Mutating a nanobody against a YtzH-like protein

Target, the YtzH-like protein from Bacillaceae: MTLTTNHLLTLLQDILHEQSSELQADVSEYQQIKRLVKTMMANNSISNETLLQLLPEIYNYGRLGENAQNMEELIHSNKDNIEQWLHAIDETTLQ

Starting nanobody, numbered sequentially along its chain: EVQLQASGGGLVQAGGSLRLSCAASGSTSNIVIMAWYRQSPGKERELVAKSIDGITFYADSVKGRFTISNDAAKNTVDLQMNSLKPEDTAVYYCNALLFIPGGGLGFFVDVWGQGTQVTVSS

Co-folded model of the target and the binder:
Amino acid sequence: MTLTTNHLLTLLQDILHEQSSELQADVSEYQQIKRLVKTMMANNSISNETLLQLLPEIYNYGRLGENAQNMEELIHSNKDNIEQWLHAIDETTLQ
Amino acid sequence: EVQLQASGGGLVQAGGSLRLSCAASGSTSNIVIMAWYRQSPGKERELVAKSIDGITFYADSVKGRFTISNDAAKNTVDLQMNSLKPEDTAVYYCNALLFIPGGGLGFFVDVWGQGTQVTVSS
Repeated sequence: MTLTTNHLLTLLQDILHEQSSELQADVSEYQQIKRLVKTMMANNSISNETLLQLLPEIYNYGRLGENAQNMEELIHSNKDNIEQWLHAIDETTLQ
Repeated sequence: EVQLQASGGGLVQAGGSLRLSCAASGSTSNIVIMAWYRQSPGKERELVAKSIDGITFYADSVKGRFTISNDAAKNTVDLQMNSLKPEDTAVYYCNALLFIPGGGLGFFVDVWGQGTQVTVSS
């Protein structure tokens, strides 16, 4: 079953929002962030230019989190970035 | 750096099968997506199949006949081609999408292997 673009973005949004709200994460969540970005790249499914330009940053965040010694610190240092990503996702899904 | 080596091409009669293999070497941890493309004379290079983490994508023209699979232990991606038609005659290219960290932002970039000729005779 092929997931729709909005479904993929909603999953990504949920992970990022929960991490930012709770300052907690586990390795599987970062692996899922990487997988969601890879899937959207493979689908060539994102038409919003702002979000497209942020995908490398979101992917890198997943890579860093997967190997992080202190996930709370990583989330905290990326709160402004996460808010930017969440905003771009909202703009894409509200269309 | 990542290097891609494609193999398995050849001449086959219509209705036959071939298995292509692409092996990646070098900084393979940077690979995000592996794919097969093909190009017939006088035509644009077209996607055949992509594979990411067990999720597969196929061009409509090959669905049900071709299967992409990867072996993470060997860093290979294979393309099993069944029920071949003369229209499948092309040079087949292995492709990898890489993520390059650095410069603060990182970026995605494509790497291409050398092509392998598949010829399907009627």

All structures and changes in binding described here were computed, and none was checked by experiment.

1. The first mutation put tryptophan in place of Phe108, in the binder's CDR3. The starting design, the initial reference, had no reliable pose from which to read contacts. The variant was predicted to bind more weakly and was dropped. It could not be placed reliably either, so the cause remained unclear.

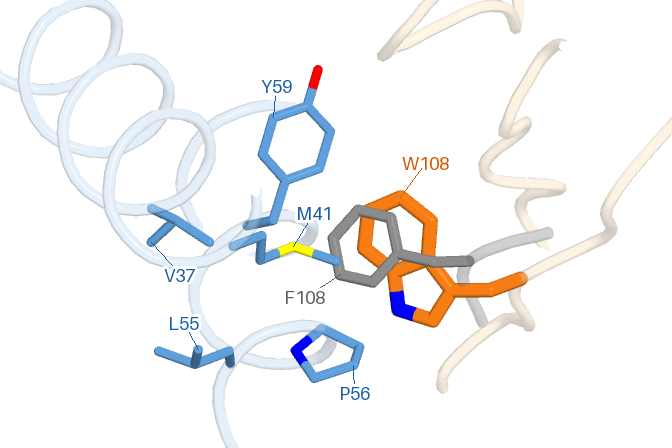
Tryptophan in place of Phe108 near target Met41, Pro56 and Tyr59, with the old side chain gray, the new one orange and target residues blue. Each close-up shows one of several predicted models, with close polar atoms joined by dashes; the description keeps to bonds found in a majority of the models.

2. Next came valine in place of Ile52, a CDR2 residue whose contacts were likewise unknown. This was predicted to boost binding greatly, and the variant became the reference. A defined pose emerged, with Val52 against target Lys38. Valine is one carbon smaller, which suggested that isoleucine had been too bulky there.

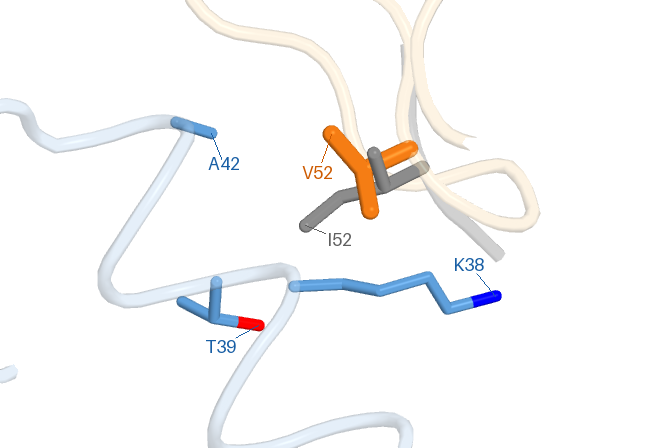
Valine in place of Ile52, with target Lys38, Thr39 and Ala42.

3. This step combined alanine in place of Val52, which touched target Lys38, with methionine in place of Phe108, which covered target Val37, Met41, Leu55, Pro56 and Tyr59. The pair scored about level with the reference and was not kept. Ala52 still met Lys38, while Met108 retained Met41, Pro56 and Tyr59. Binder Lys50 traded its hydrogen bond to the backbone of target Ala42 for bonds to target Asn44 and the Met41 backbone, perhaps offsetting the lost packing.

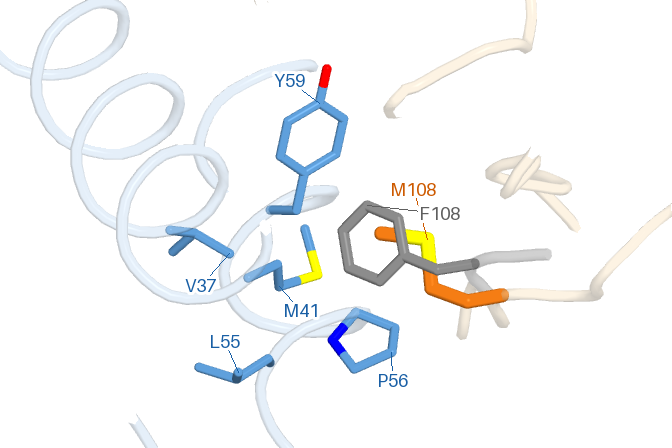
Methionine in place of Phe108, with target Val37, Met41, Leu55, Pro56 and Tyr59.

4. Isoleucine was tried in place of Phe99, a CDR3 residue lying against target Pro56, Tyr59, Asn60 and Arg63. Predicted binding was essentially unchanged, and the reference stood. Ile99 kept all but Asn60. Target Arg63 lost contact with binder Pro101 but gained a hydrogen bond with binder Asn30, so the changes may have balanced.

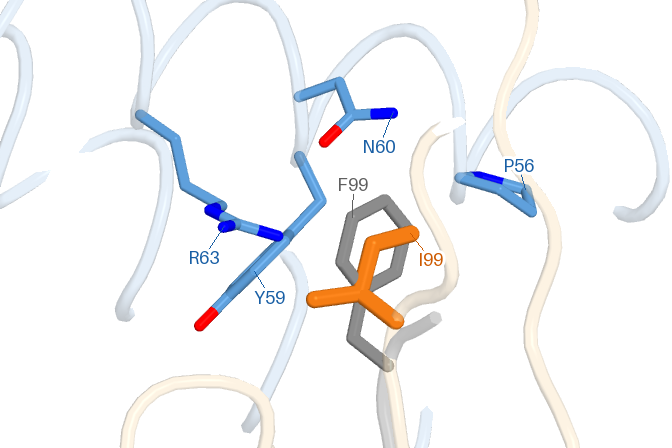
Isoleucine in place of Phe99, with target Pro56, Tyr59, Asn60 and Arg63.

5. Tyrosine went in place of Lys50, a CDR2 residue that rested on target Ala42 and hydrogen-bonded to its backbone. The variant was expected to be a much weaker binder and was discarded. No dependable pose remained. A rigid ring probably could not reproduce the way flexible lysine reached the backbone.

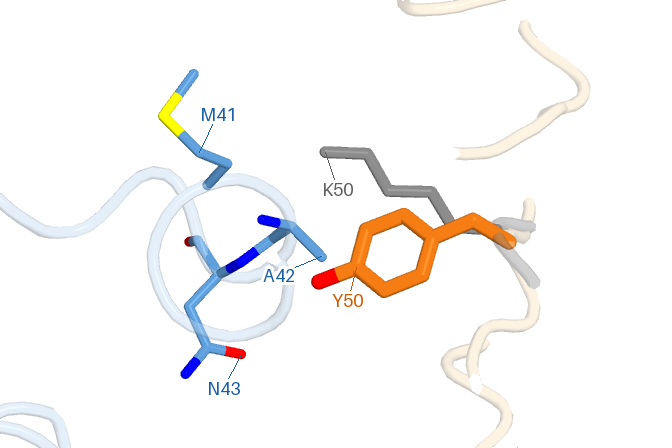
Tyrosine in place of Lys50, overlaid on the reference pose beside target Met41, Ala42 and Asn43.

6. Leucine in place of Lys50 changed the same partner of target Ala42. It scored far below the reference, so lysine stayed. Again the binder could not be placed with confidence. Leucine's side chain cannot donate a hydrogen bond, and both replacements pointed to a need for lysine's long reach and charged tip.

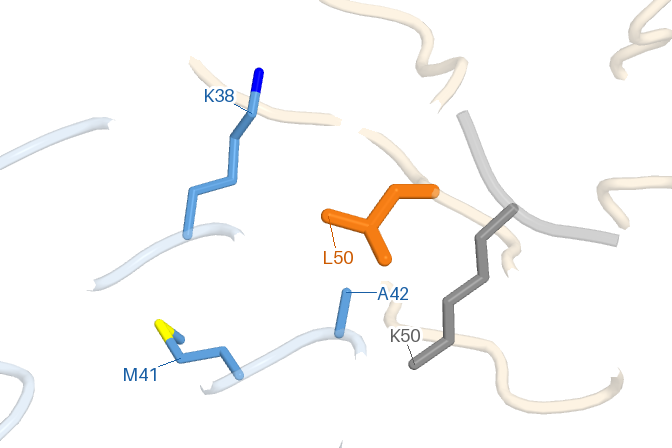
Leucine in place of Lys50, with target Lys38, Met41 and Ala42.

7. CDR1 received glutamate in place of Ser29 and aspartate in place of Asn30, neither of which had touched the target consistently. The variant was predicted to bind more tightly, and both mutations were carried forward. The new residues made no lasting contacts either, and binder Phe108 lost target Val37, so contacts did not explain the gain. Longer-range attraction to the site's lysine and arginines was one possibility.

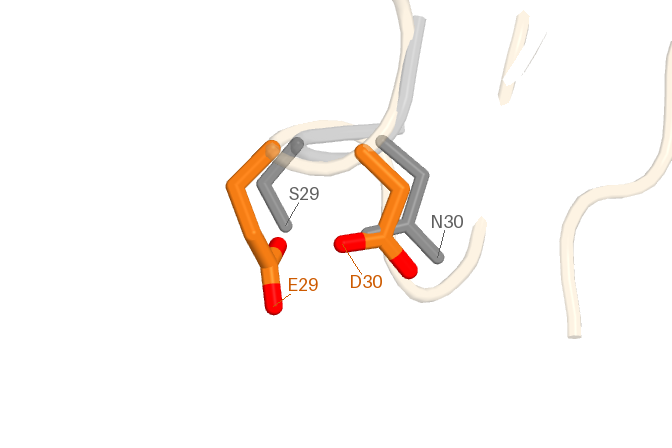
Glutamate in place of Ser29 and aspartate in place of Asn30, with no target residue near enough to draw.

8. Leucine was put in place of Val32, which sat in CDR1 against target Lys38. The variant scored about the same as the reference, and valine was retained. Leu32 reached target Tyr59 as well as Lys38, but the extra contact apparently added little.

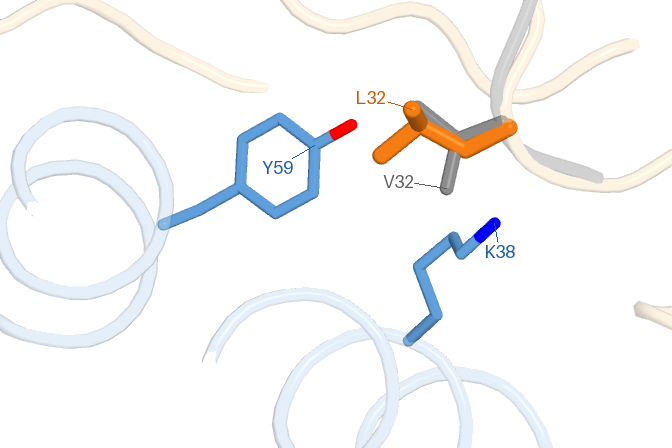
Leucine in place of Val32, with target Lys38 and Tyr59.

9. In CDR3, isoleucine went in place of Pro101, which leaned on target Arg63. The result was expected to be a stronger binder and became the reference. Ile101 only grazed target Asn60 and Arg63. Binder Phe108 regained target Val37, while binder Gly104 lost a backbone hydrogen bond to target Asn60 and binder Leu105 left target Glu57. Removing proline's backbone constraint may have let the loop settle differently, though the contacts gave no clear answer.

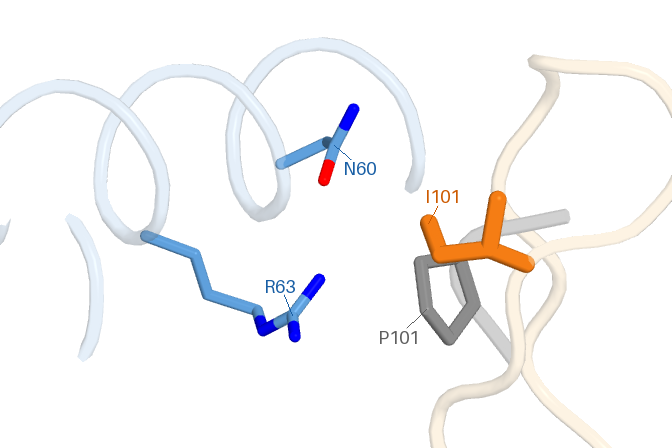
Isoleucine in place of Pro101, with target Asn60 and Arg63.

10. This step paired leucine in place of Val32, which touched target Lys38, with leucine in place of Phe99, which touched target Pro56, Tyr59 and Asn60. Together they were predicted to diminish binding sharply and were rejected. Leu99 kept those partners and binder Ile101 settled against Asn60, but Leu32 moved from Lys38 to Tyr59, and binder Phe108 lost target Val37 and Tyr59. Disturbed packing around Tyr59 was a plausible cause.

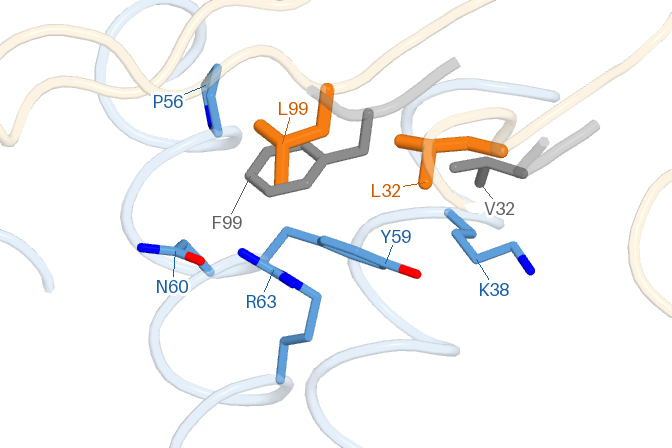
Leucines in place of Val32 and Phe99, with target Lys38, Pro56, Tyr59 and Asn60.

11. Leucine in place of Phe99 was then tried alone, at the same contact with target Pro56, Tyr59 and Asn60. It was predicted to bind more weakly than the reference and was not kept. Those contacts persisted, and binder Ile33 and Ile101 gained packing against target Lys38 and Asn60, respectively. Since isoleucine had been tolerated in an earlier reference, side-chain shape or the surrounding loop may have mattered more than aromaticity.

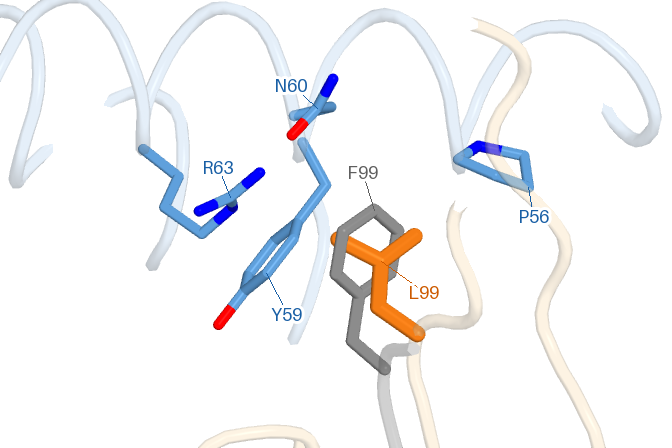
Leucine in place of Phe99, with target Pro56, Tyr59, Asn60 and Arg63.

12. Glycine in place of Ile33 came with aspartate in place of Val52. Ile33, in CDR1, had covered target Met41 and Ala42, and Val52 had met target Lys38 and Ala42. The variant scored far below the reference and was set aside. It had no trustworthy pose. Removing one nonpolar side chain and charging another probably undid the packing around Ala42, although their separate effects were unknown.

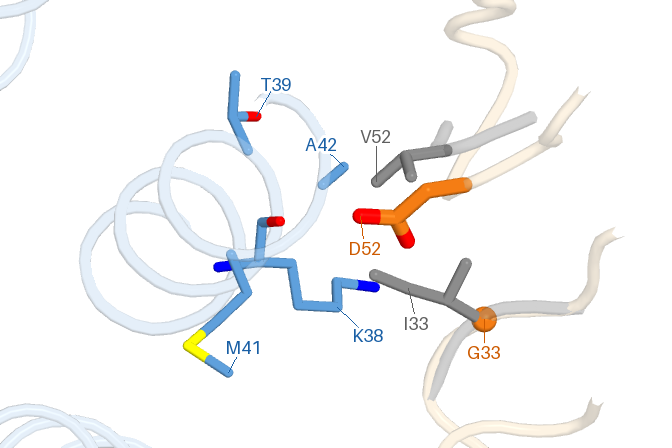
Glycine in place of Ile33 and aspartate in place of Val52, overlaid on the reference pose near target Lys38, Met41 and Ala42.

13. Glutamate was introduced in place of Phe57, whose ring extended from the binder's CDR2 over target Ala42 and Asn43. The mutation was predicted to diminish binding, so phenylalanine remained. The glutamate merely brushed Asn43, and its charged end was probably a poor substitute for a broad nonpolar face.

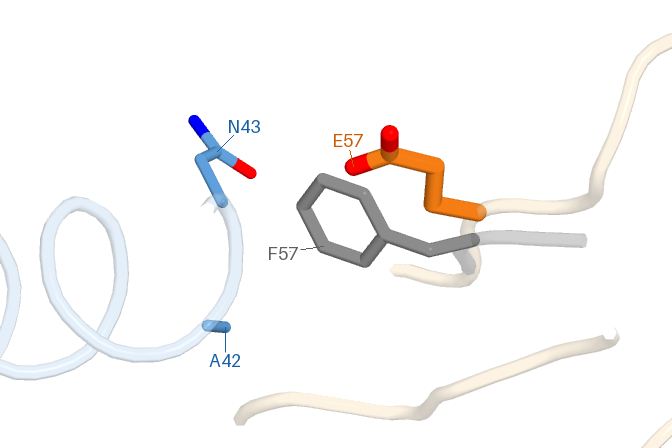
Glutamate in place of binder Phe57, with target Ala42 and Asn43.

14. Serine in place of Ile55, a CDR2 residue without a persistent target contact, accompanied leucine in place of Phe99, which met target Pro56, Tyr59 and Asn60. This design was expected to be a far weaker binder and was dropped. Leu99 held the same partners, binder Ile101 packed against Asn60, and Ser55 found no stable partner. The loss exceeded that from Leu99 alone, hinting at an indirect role for binder Ile55.

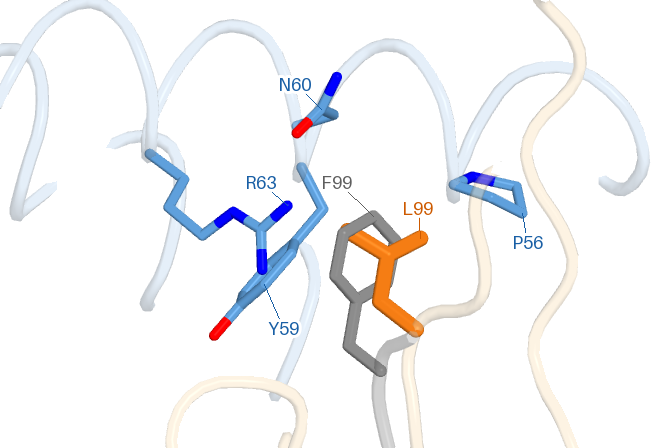
Leucine in place of Phe99 in the double mutant, with target Pro56, Tyr59, Asn60 and Arg63.

15. Leucine in place of Val32 was combined with valine in place of Ile33. Val32 had touched target Lys38, and Ile33 target Met41 and Ala42. The variant was predicted to bind more weakly, leaving the reference unchanged. Leu32 added target Tyr59 and binder Lys50 gained a hydrogen bond to the Met41 backbone, but Val33 no longer reached Met41. Because Leu32 alone had been neutral earlier, shortening residue 33 seemed the likelier cause, though it was not tested separately.

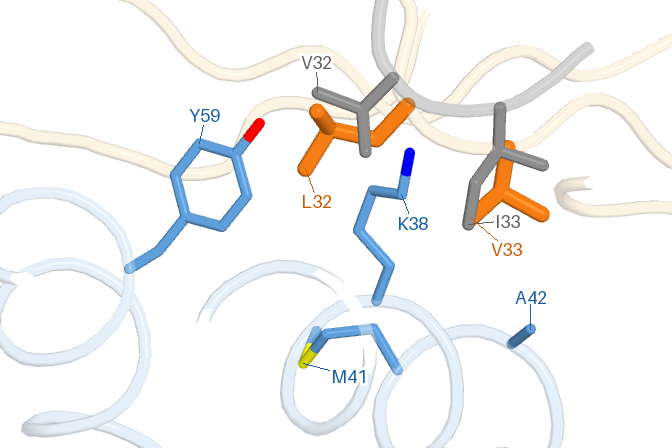
Leucine in place of Val32 and valine in place of Ile33, with target Lys38, Met41, Ala42 and Tyr59.

16. CDR3 received glutamine in place of Phe99, which lay on target Pro56, Tyr59 and Asn60, and alanine in place of Ile101, which skimmed target Asn60 and Arg63. The pair scored far below the reference and was rejected. The binder adopted a different pose, in which neither new residue held a contact. The loop had probably lost too much nonpolar surface to stay in position.

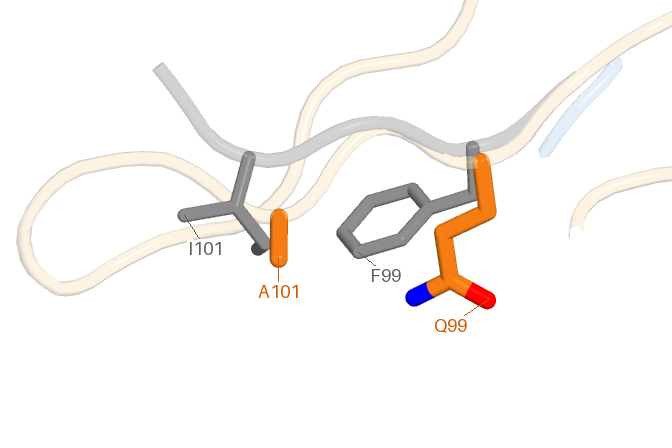
Glutamine in place of Phe99 and alanine in place of Ile101, with the reference overlaid on the variant's pose and no target residue near enough to draw.

The best design came from step 9. It carried valine in place of Ile52, glutamate in place of Ser29, aspartate in place of Asn30 and isoleucine in place of Pro101. It was predicted to bind far more tightly than the start, with moderate confidence in the modelled interface.

Final sequence: EVQLQASGGGLVQAGGSLRLSCAASGSTEDIVIMAWYRQSPGKERELVAKSVDGITFYADSVKGRFTISNDAAKNTVDLQMNSLKPEDTAVYYCNALLFIIGGGLGFFVDVWGQGTQVTVSS

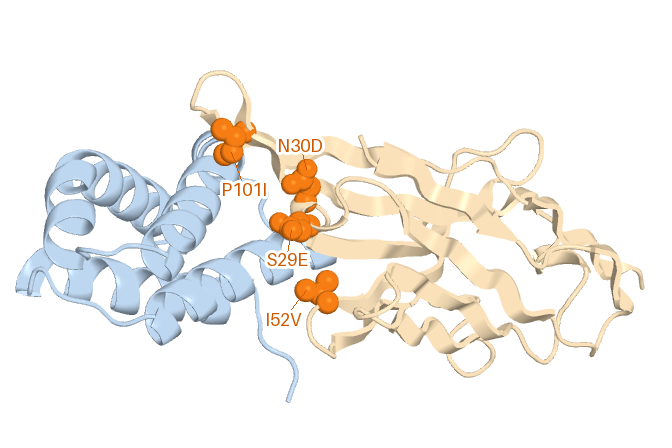
The final complex, with the target pale blue, the binder pale orange and side chains that differ from the start as orange spheres.

The predictions favored mostly nonpolar packing against the target's helices. Binder Phe108 spanned target Val37, Met41, Leu55, Pro56 and Tyr59, while binder Phe99 covered target Pro56, Tyr59 and Asn60. Binder Val32, Ile33, Val52, Phe57 and Leu97 lined the target stretch from Lys38 to Asn43. Two polar links completed the interface: a hydrogen bond from binder Lys50 to the backbone of target Ala42, and a salt bridge from binder Asp53 to target Lys38.

On the binder, the predictions favored lysine at 50, a small nonpolar residue at 52, isoleucine at 33 and phenylalanine at 57, 99 and 108, with an acidic pair at 29 and 30 and isoleucine at 101 around the edges. They disfavored tyrosine or leucine at 50, glutamate at 57, leucine at 99 and, less certainly, tryptophan at 108. Paired mutations that stripped nonpolar surface from 33 and 52, 55 and 99, or 99 and 101 were also predicted to be very costly.